# Fitting an antibody to the DprA winged helix domain

How does an antibody grip a surface where greasy helical side chains sit among charges, amides and exposed loop backbone? Covering nonpolar atoms is generally favorable, but a polar group that loses its water needs a new partner. That is the problem posed by our target, a DprA winged helix domain-containing protein. All structures and binding effects here are computed, not measured.

The target sequence: MLKHEDMTTSAACVLETVPLHDWASVSDISTLTGLSAPRCQLLLTQFCLAGLMESRDGDTFFKRCP

The starting antibody Fv: VH: QVQLQQPGTELVNPGASLKMSCKTSGYTFTFNFMHWVKQTPGQGLEWIGAIFTYNGNSSYSQKFKGKATLTTDTSSSTAYMQLSSLTSEDSAVYYCARVNEDALYYWGQGTSVTVSS VL: QIVLTQSPSSLAVSVGEKVTLSCKSSQSLLDSNGKDNLLAWYQQKSGRSPKLLLHWGSTRASGVPDRFTGSGSGTDFTLTISSVKAEDLAVYYCQQARQAPLTFGGGTKLEIK

Here is the predicted structure of the unmutated complex.
Amino acid sequence: MLKHEDMTTSAACVLETVPLHDWASVSDISTLTGLSAPRCQLLLTQFCLAGLMESRDGDTFFKRCP
Amino acid sequence: QVQLQQPGTELVNPGASLKMSCKTSGYTFTFNFMHWVKQTPGQGLEWIGAIFTYNGNSSYSQKFKGKATLTTDTSSSTAYMQLSSLTSEDSAVYYCARVNEDALYYWGQGTSVTVSS
Amino acid sequence: QIVLTQSPSSLAVSVGEKVTLSCKSSQSLLDSNGKDNLLAWYQQKSGRSPKLLLHWGSTRASGVPDRFTGSGSGTDFTLTISSVKAEDLAVYYCQQARQAPLTFGGGTKLEIK
């Protein structure tokens, strides 16, 4: 059982929370998901690396790619 | 309990392609990210790229665009990296690695690739 | 991309000595709230894969001895080994995840006299 090490739930929550048509800050995503800011930052960076999200202002704001 | 298993050594000819595996167990494979890292003997670590295991979306560092191709097979919980047009500069150890919530915590044992001329 | 510069490139010390290793970043590694640094330290022994030592600049990973400490914030980071043991012979790397793409420092090789 990998409950506290299971990135699948956290990743799904972040992906669902990041908007398609507007920019959200890491602080916004942290508040909405309940994940700490550095954990949100790491997930958002990985989503950008995988081409599922865009970032701006040095990976400060994020939105989903259509 | 989490394991990332890679083949230990590959000896290949220049100009060939090589597809190496990273077989995973002990965690939920899909909806996760797999990272690949190159280490040249005596040199530092270089990030190659990452792939999202749910849909296969990937990106690469600029240096490895056109050299590396990342894929997954969800049915076998395995990630793959293919290196094309091999030269002696591709001789290196290649790691697959996975983030826990905090950092790259889980690493494969590495595949040592030797490109003979 | 964010460049990490480690120094020294190598050093040799005796068992029991204190060691400090530097990692300097071309850009701040603080998260967007300005509280935690997206910097990790790894130890790699010869023939082995990297092992996570610290994350968020100073938080020890599970099972890492307390002689390994991290300090610094923003752009300047230090890994300290308070009393070196023979088993600490390794190369030490810093790595950032503040901004894509992920990047590593060039490493510091620690040798035991």
């Amino acid at each position: 059982m990998l409950k506290h090490e299971d990135m699948t739930t956290s990743a799904a929550c972040v992906l669902e929370t990041v908007p398609l048509h507007d920019w959200a800050s890491v602080s916004d995503i942290s508040t909405l998901t309940g994940l700490s800011a550095p954990r949100c930052q790491l997930l958002l960076t990985q989503f950008c690396l995988a081409g599922l999200m865009e970032s701006r202002d040095g990976d400060t704001f994020f939105k989903r790619c259509p | 309990q989490v394991q990332l298993q890679q083949p230990g050594t590959e000896l290949v000819n220049p100009g060939a392609s090589l597809k190496m595996s990273c077989k995973t167990s002990g965690y939920t494979f899909t909806f996760n990210f797999m990272h690949w890292v190159k280490q040249t003997p005596g040199q530092g670590l270089e990030w190659i790229g990452a792939i999202f295991t749910y849909n296969g979306n990937s990106s690469y560092s600029q240096k490895f665009k056109g050299k590396a191709t990342l894929t997954t097979d969800t049915s076998s919980s395995t990630a793959y990296m293919q290196l094309s047009s091999l030269t002696s500069e591709d001789s290196a150890v290649y790691y697959c690695a996975r983030v826990n919530e905090d950092a790259l915590y889980y690493w494969g044992q590495g595949t040592s690739v030797t490109v003979s001329s | 991309q964010i460049v990490l510069t480690q120094s020294p490139s190598s050093l040799a010390v005796s068992v029991g000595e204190k060691v400090t290793l530097s990692c300097k970043s071309s850009q701040s590694l603080l998260d967007s709230n300005g509280k935690d640094n997206l910097l990790a330290w790894y130890q790699q022994k010869s023939g082995r894969s990297p092992k996570l030592l610290l994350h968020w600049g100073s938080t020890r990973a599970s099972g890492v001895p307390d002689r390994f400490t991290g300090s610094g914030s923003g752009t300047d980071f230090t890994l300290t080994i308070s009393s070196v043991k023979a088993e600490d012979l390794a190369v030490y790397y810093c790595q950032q995840a503040r901004q894509a793409p992920l990047t590593f420092g060039g490493g510091t090789k620690l040798e035991i006299k």

Numbering runs sequentially along each chain, and antibody residues are marked VH or VL. Each mutant is built on and compared with the template, the best design so far.

## The heavy chain at the target's helices

What is the predicted binding outcome of A to R at VH position 50? A reduction. This CDR-H2 alanine has no regular target contact, and the mutant cannot be placed reliably. Arginine may be too bulky here, but that is only an inference.

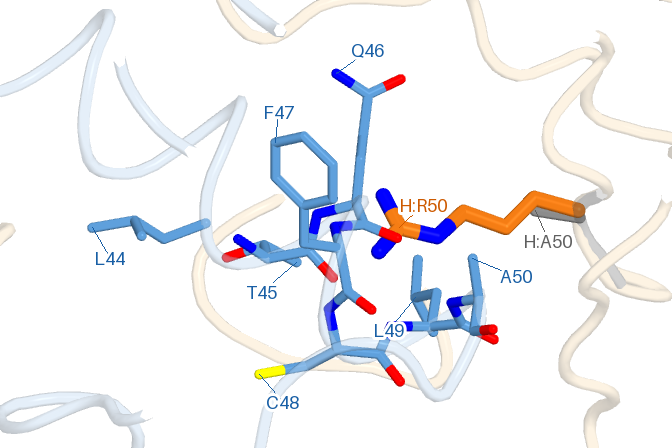
VH A50 (gray) to R (orange), overlaid on the template's pose near target Q46, L49 and A50 (blue). Each close-up shows one of several predicted models, with close polar atoms joined by dashes; some don't hold up in repeat predictions, and the text doesn't count them.

Does Y to T at VH position 106 make a weaker binder? Yes, it is predicted to. Neither residue at this CDR-H3 position consistently reaches the target. Elsewhere, VH H35 stops packing against target Q46, while other contacts come and go, so the effect looks indirect.

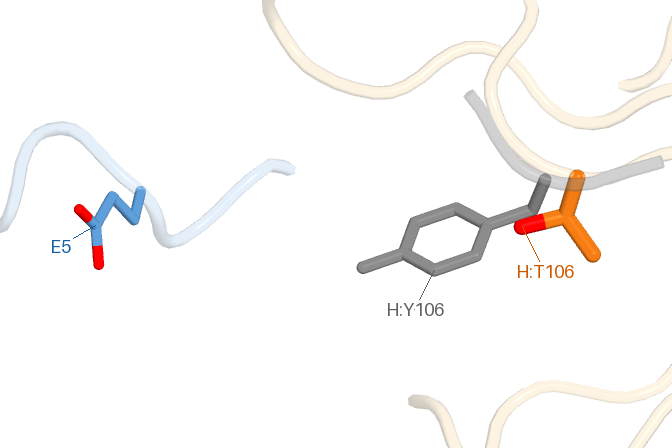
VH Y106 to T, with target E5.

## CDR-L3 and CDR-H3

How does predicted affinity change with R to W at VL position 98? It falls. Arginine lies against target Q41 and hydrogen bonds to target T60 and the backbone of G58 and D59. Tryptophan offers only a bond from its own backbone to target T45. A rigid ring seems a poor substitute for a long, flexible donor reaching into that loop.

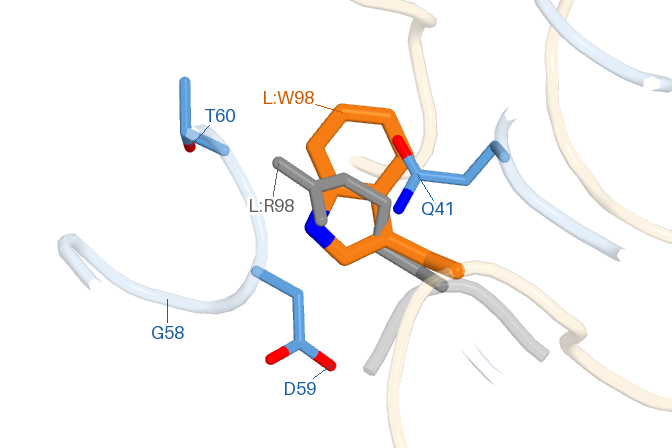
VL R98 to W, with target Q41, G58, D59 and T60.

Would a mutant with N to L at VH position 100 and E to N at VH position 101 outcompete the template? No, it is expected to lose badly. VH N100 has no stable contact, but VH E101 rests against target M7 and forms a salt bridge with target R39. Shortening it may sacrifice that reach, though the mutant's pose is uncertain and neither substitution is isolated.

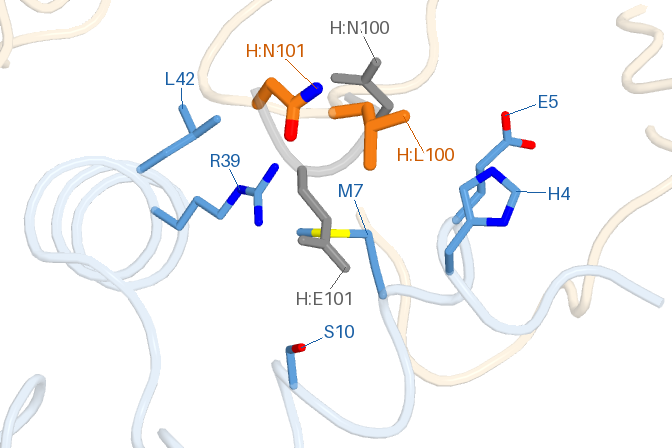
VH N100 to L and E101 to N, overlaid on the template's pose near target M7 and R39.

## CDR-H1 and the light chain loops

What is the modelled outcome of F to Y at VH position 33 with Q to R at VL position 99? A large reduction in binding. In the template, VH F33 nestles against target Q46, F47 and A50, while VL Q99 meets target G58 and D59. The mutant yields no trustworthy structure to show what goes amiss.

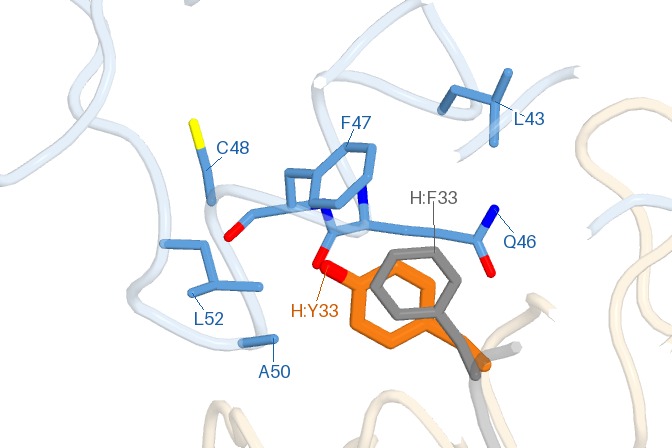
VH F33 to Y, overlaid on the template's pose beside target Q46, F47 and A50.

Does F to Y at VH position 33 weaken binding when paired with S to Y at VL position 32? Yes, predicted binding is far weaker. The small VL serine touches target V26 and hydrogen bonds to target Q41, and the mutant's placement is again unresolved. The shared VH substitution is a suspect, perhaps burying a hydroxyl without a partner, but it is never tested alone.

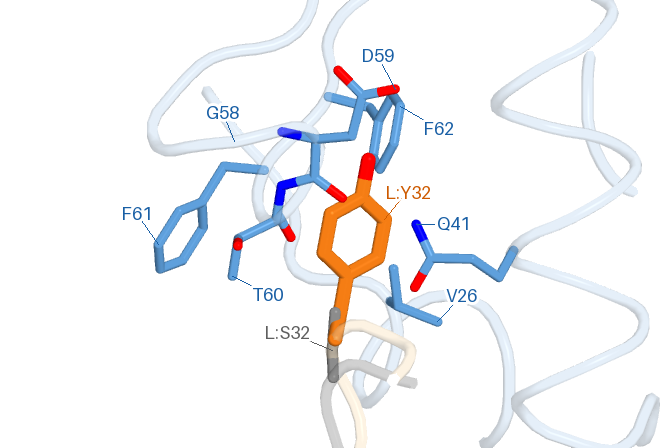
VL S32 to Y, overlaid on the template's pose near target V26, Q41 and T60.

What happens to predicted affinity with D to I at VL position 31? It rises. This CDR-L1 aspartate only grazes target A37, P38 and Q41, whereas isoleucine settles against them. Alanine and proline offer a carboxylate little, so a nonpolar branch is plausibly the better match. The gain comes despite lost hydrogen bonding between VH S59 and target L49, and this mutant becomes the template.

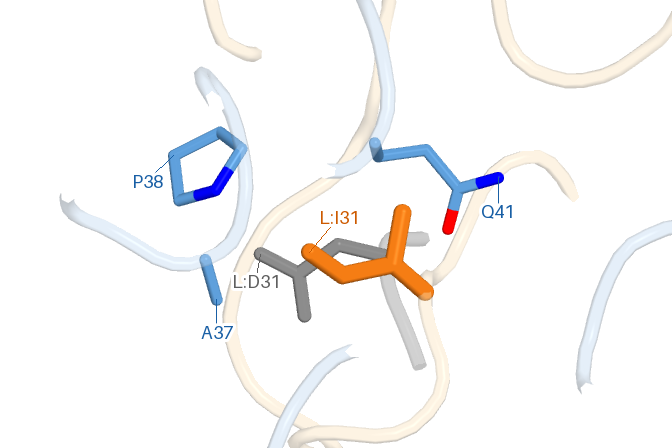
VL D31 to I, with target A37, P38 and Q41.

Would S to G at VL position 32 plus R to V at VL position 98 beat the new template? No, it is predicted to lose. Serine and glycine both merely skim the target. Valine bonds to target T45 through its backbone but loses arginine's bonds to target G58 and D59. That echoes the tryptophan mutant, although glycine's flexibility could contribute.

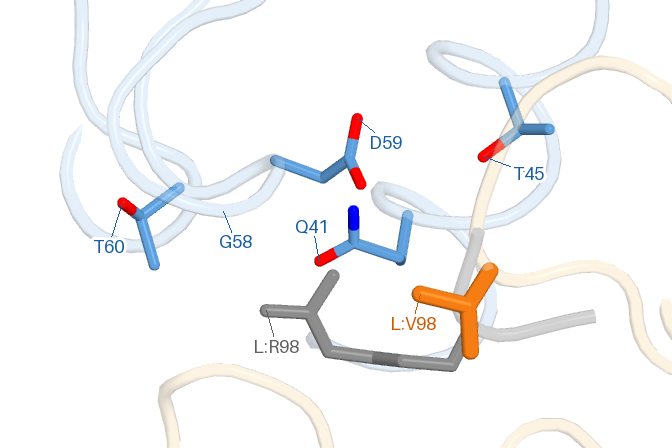
VL R98 to V, with target T45, G58 and D59.

## CDR-H3 with CDR-L3 and CDR-H2

What is the computed binding outcome of E to D at VH position 101 with Q to N at VL position 99? A reduction. The shorter aspartate touches target H4 and R39 but gives up the salt bridge and the contact with target M7. VL N99 gains hydrogen bonds to target G58 and D59, so lost reach in CDR-H3 seems the likelier cause.

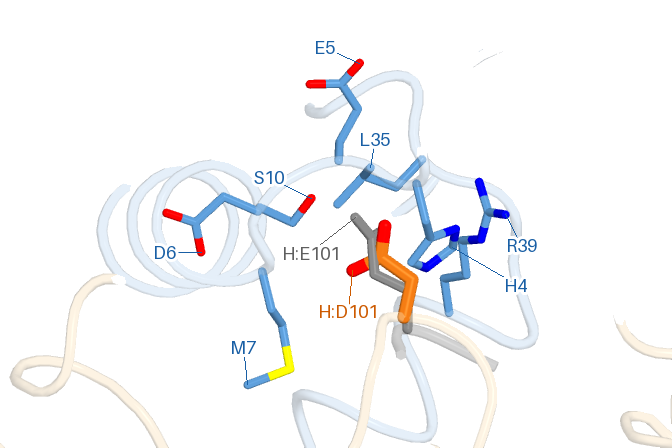
VH E101 to D, with target H4, M7 and R39.

Is the binder weaker with N to S at VH position 57 and Y to S at VH position 106? Yes, by prediction. VH S57 keeps the hydrogen bond to target A50's backbone but shifts its packing from target A50 to L52, and VH S106 loses a glancing contact with target H4. VH F31 and F52 also shed nonpolar contacts, though gains elsewhere leave the cause unclear.

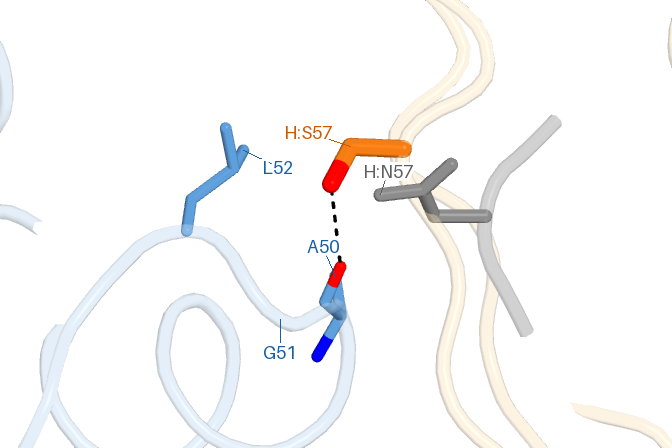
VH N57 to S, with target A50, G51 and L52.

## CDR-L3 with CDR-H1 and CDR-H2

How does predicted affinity respond to T to R at VH position 30 with A to L at VL position 97? It rises, and both substitutions join the template. VH position 30 only brushes target T8, before and after. The VL alanine scarcely reaches target L42 and T45, while leucine packs against L42. That hydrophobic pairing is an appealing explanation, but the substitutions' effects cannot be separated.

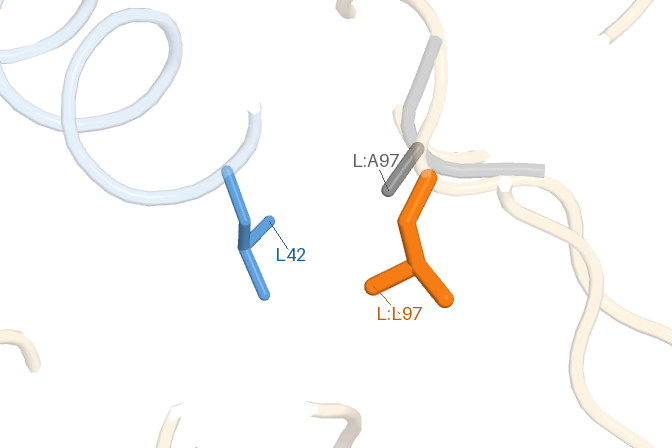
VL A97 to L, with target L42.

Would N to L at VH position 55 plus R to N at VL position 98 outcompete this template? No, it is expected to lose by a wide margin. VH L55 turns a faint contact with target L52 into packing, but VL N98 loses arginine's bond to target G58's backbone. Asparagine may be too short, although leucine could share the blame.

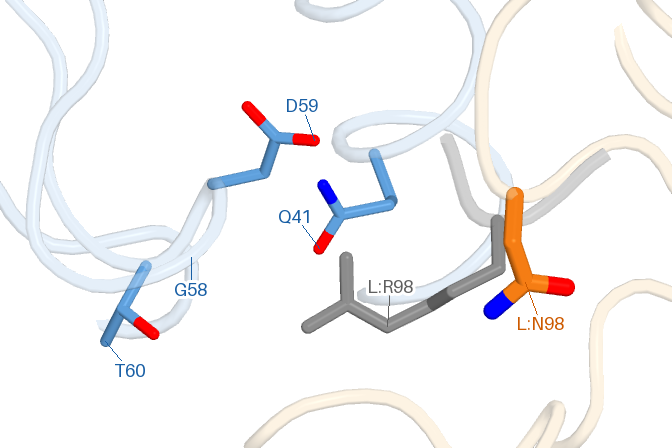
VL R98 to N, with target G58, D59 and T60.

## Around target R39, Q46 and A50

What is the predicted outcome of N to V at VH position 57 with E to I at VH position 101? Improved binding, and both substitutions carry forward. Valine still touches target A50, without the hydrogen bond. Isoleucine trades glutamate's bond to target S10 and salt bridge with R39 for packing against target L2, M7, R39 and L43, while VH D102 supplies a salt bridge to R39. This suggests a largely hydrophobic pocket, though valine may also help.

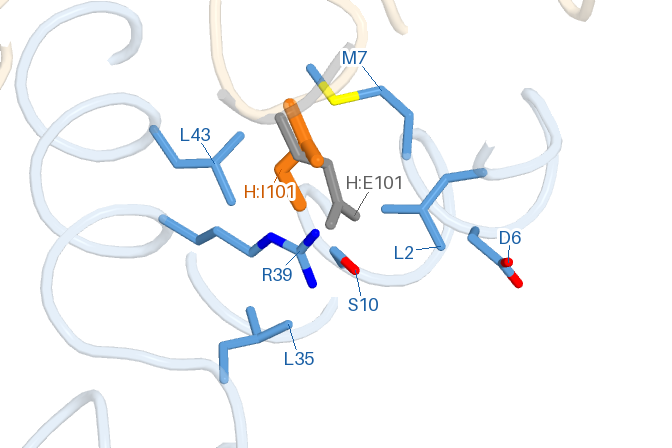
VH E101 to I, with target L2, M7, R39 and L43.

Do I to L at VH position 101 and D to E at VL position 36 weaken binding? No, it is predicted to be about equivalent, and the template stays. Leucine keeps isoleucine's neighbors and adds target S10, while either VL acid rests on target P38. Both substitutions preserve the chemistry, which probably explains the tie.

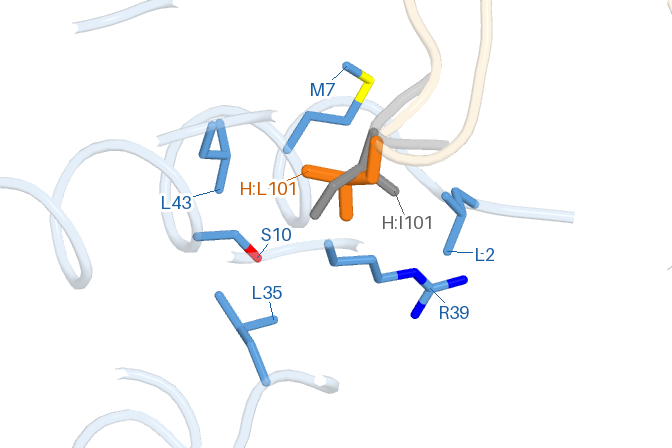
VH I101 to L, with target L2, M7, S10, R39 and L43.

Where does predicted affinity go with H to N at VH position 35? Sharply down. Histidine both packs against and hydrogen bonds to target Q46, while asparagine makes no lasting contact. VH S59 also loses its bond to target L49. Polarity apparently counts for little here without histidine's reach and shape.

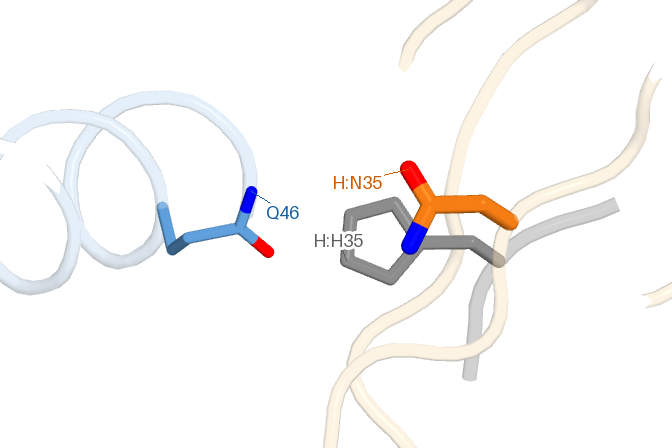
VH H35 to N, with target Q46.

## The whole interface

The best design carries VH R30, V57 and I101 with VL I31 and L97, and is predicted to bind far better than the start.

Its sequence: VH: QVQLQQPGTELVNPGASLKMSCKTSGYTFRFNFMHWVKQTPGQGLEWIGAIFTYNGVSSYSQKFKGKATLTTDTSSSTAYMQLSSLTSEDSAVYYCARVNIDALYYWGQGTSVTVSS VL: QIVLTQSPSSLAVSVGEKVTLSCKSSQSLLISNGKDNLLAWYQQKSGRSPKLLLHWGSTRASGVPDRFTGSGSGTDFTLTISSVKAEDLAVYYCQQLRQAPLTFGGGTKLEIK

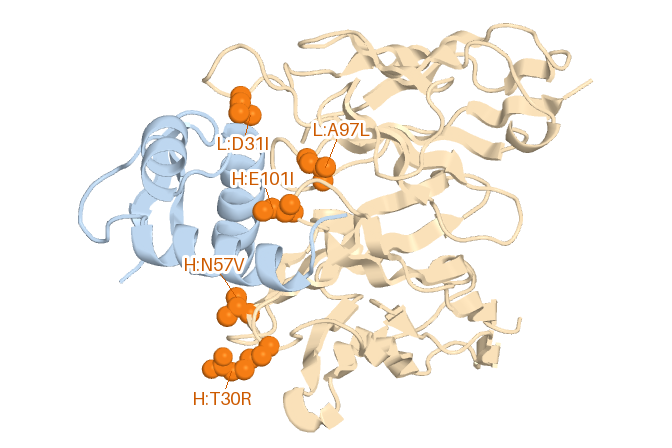
The final complex, with the target pale blue, the binder pale orange and the substituted side chains as orange spheres.

The predictions favor nonpolar side chains against the target's helices: isoleucine at VL position 31 by target A37 and P38, leucine at VL position 97 by target L42, and isoleucine or leucine at VH position 101 by target M7 and L43. Of these, only the VL isoleucine is tested alone. Aromatic VH F31, F33 and F52 provide further packing.

They also favor keeping particular polar partners: VH H35 for target Q46 and VL R98 for target G58's backbone, with VH D102, never varied, pairing with target R39. They argue against replacing that histidine or arginine, putting arginine at VH position 50 or shrinking VH Y106. Less certainly, they discourage tyrosine at VH position 33 and short polar residues at VH position 101.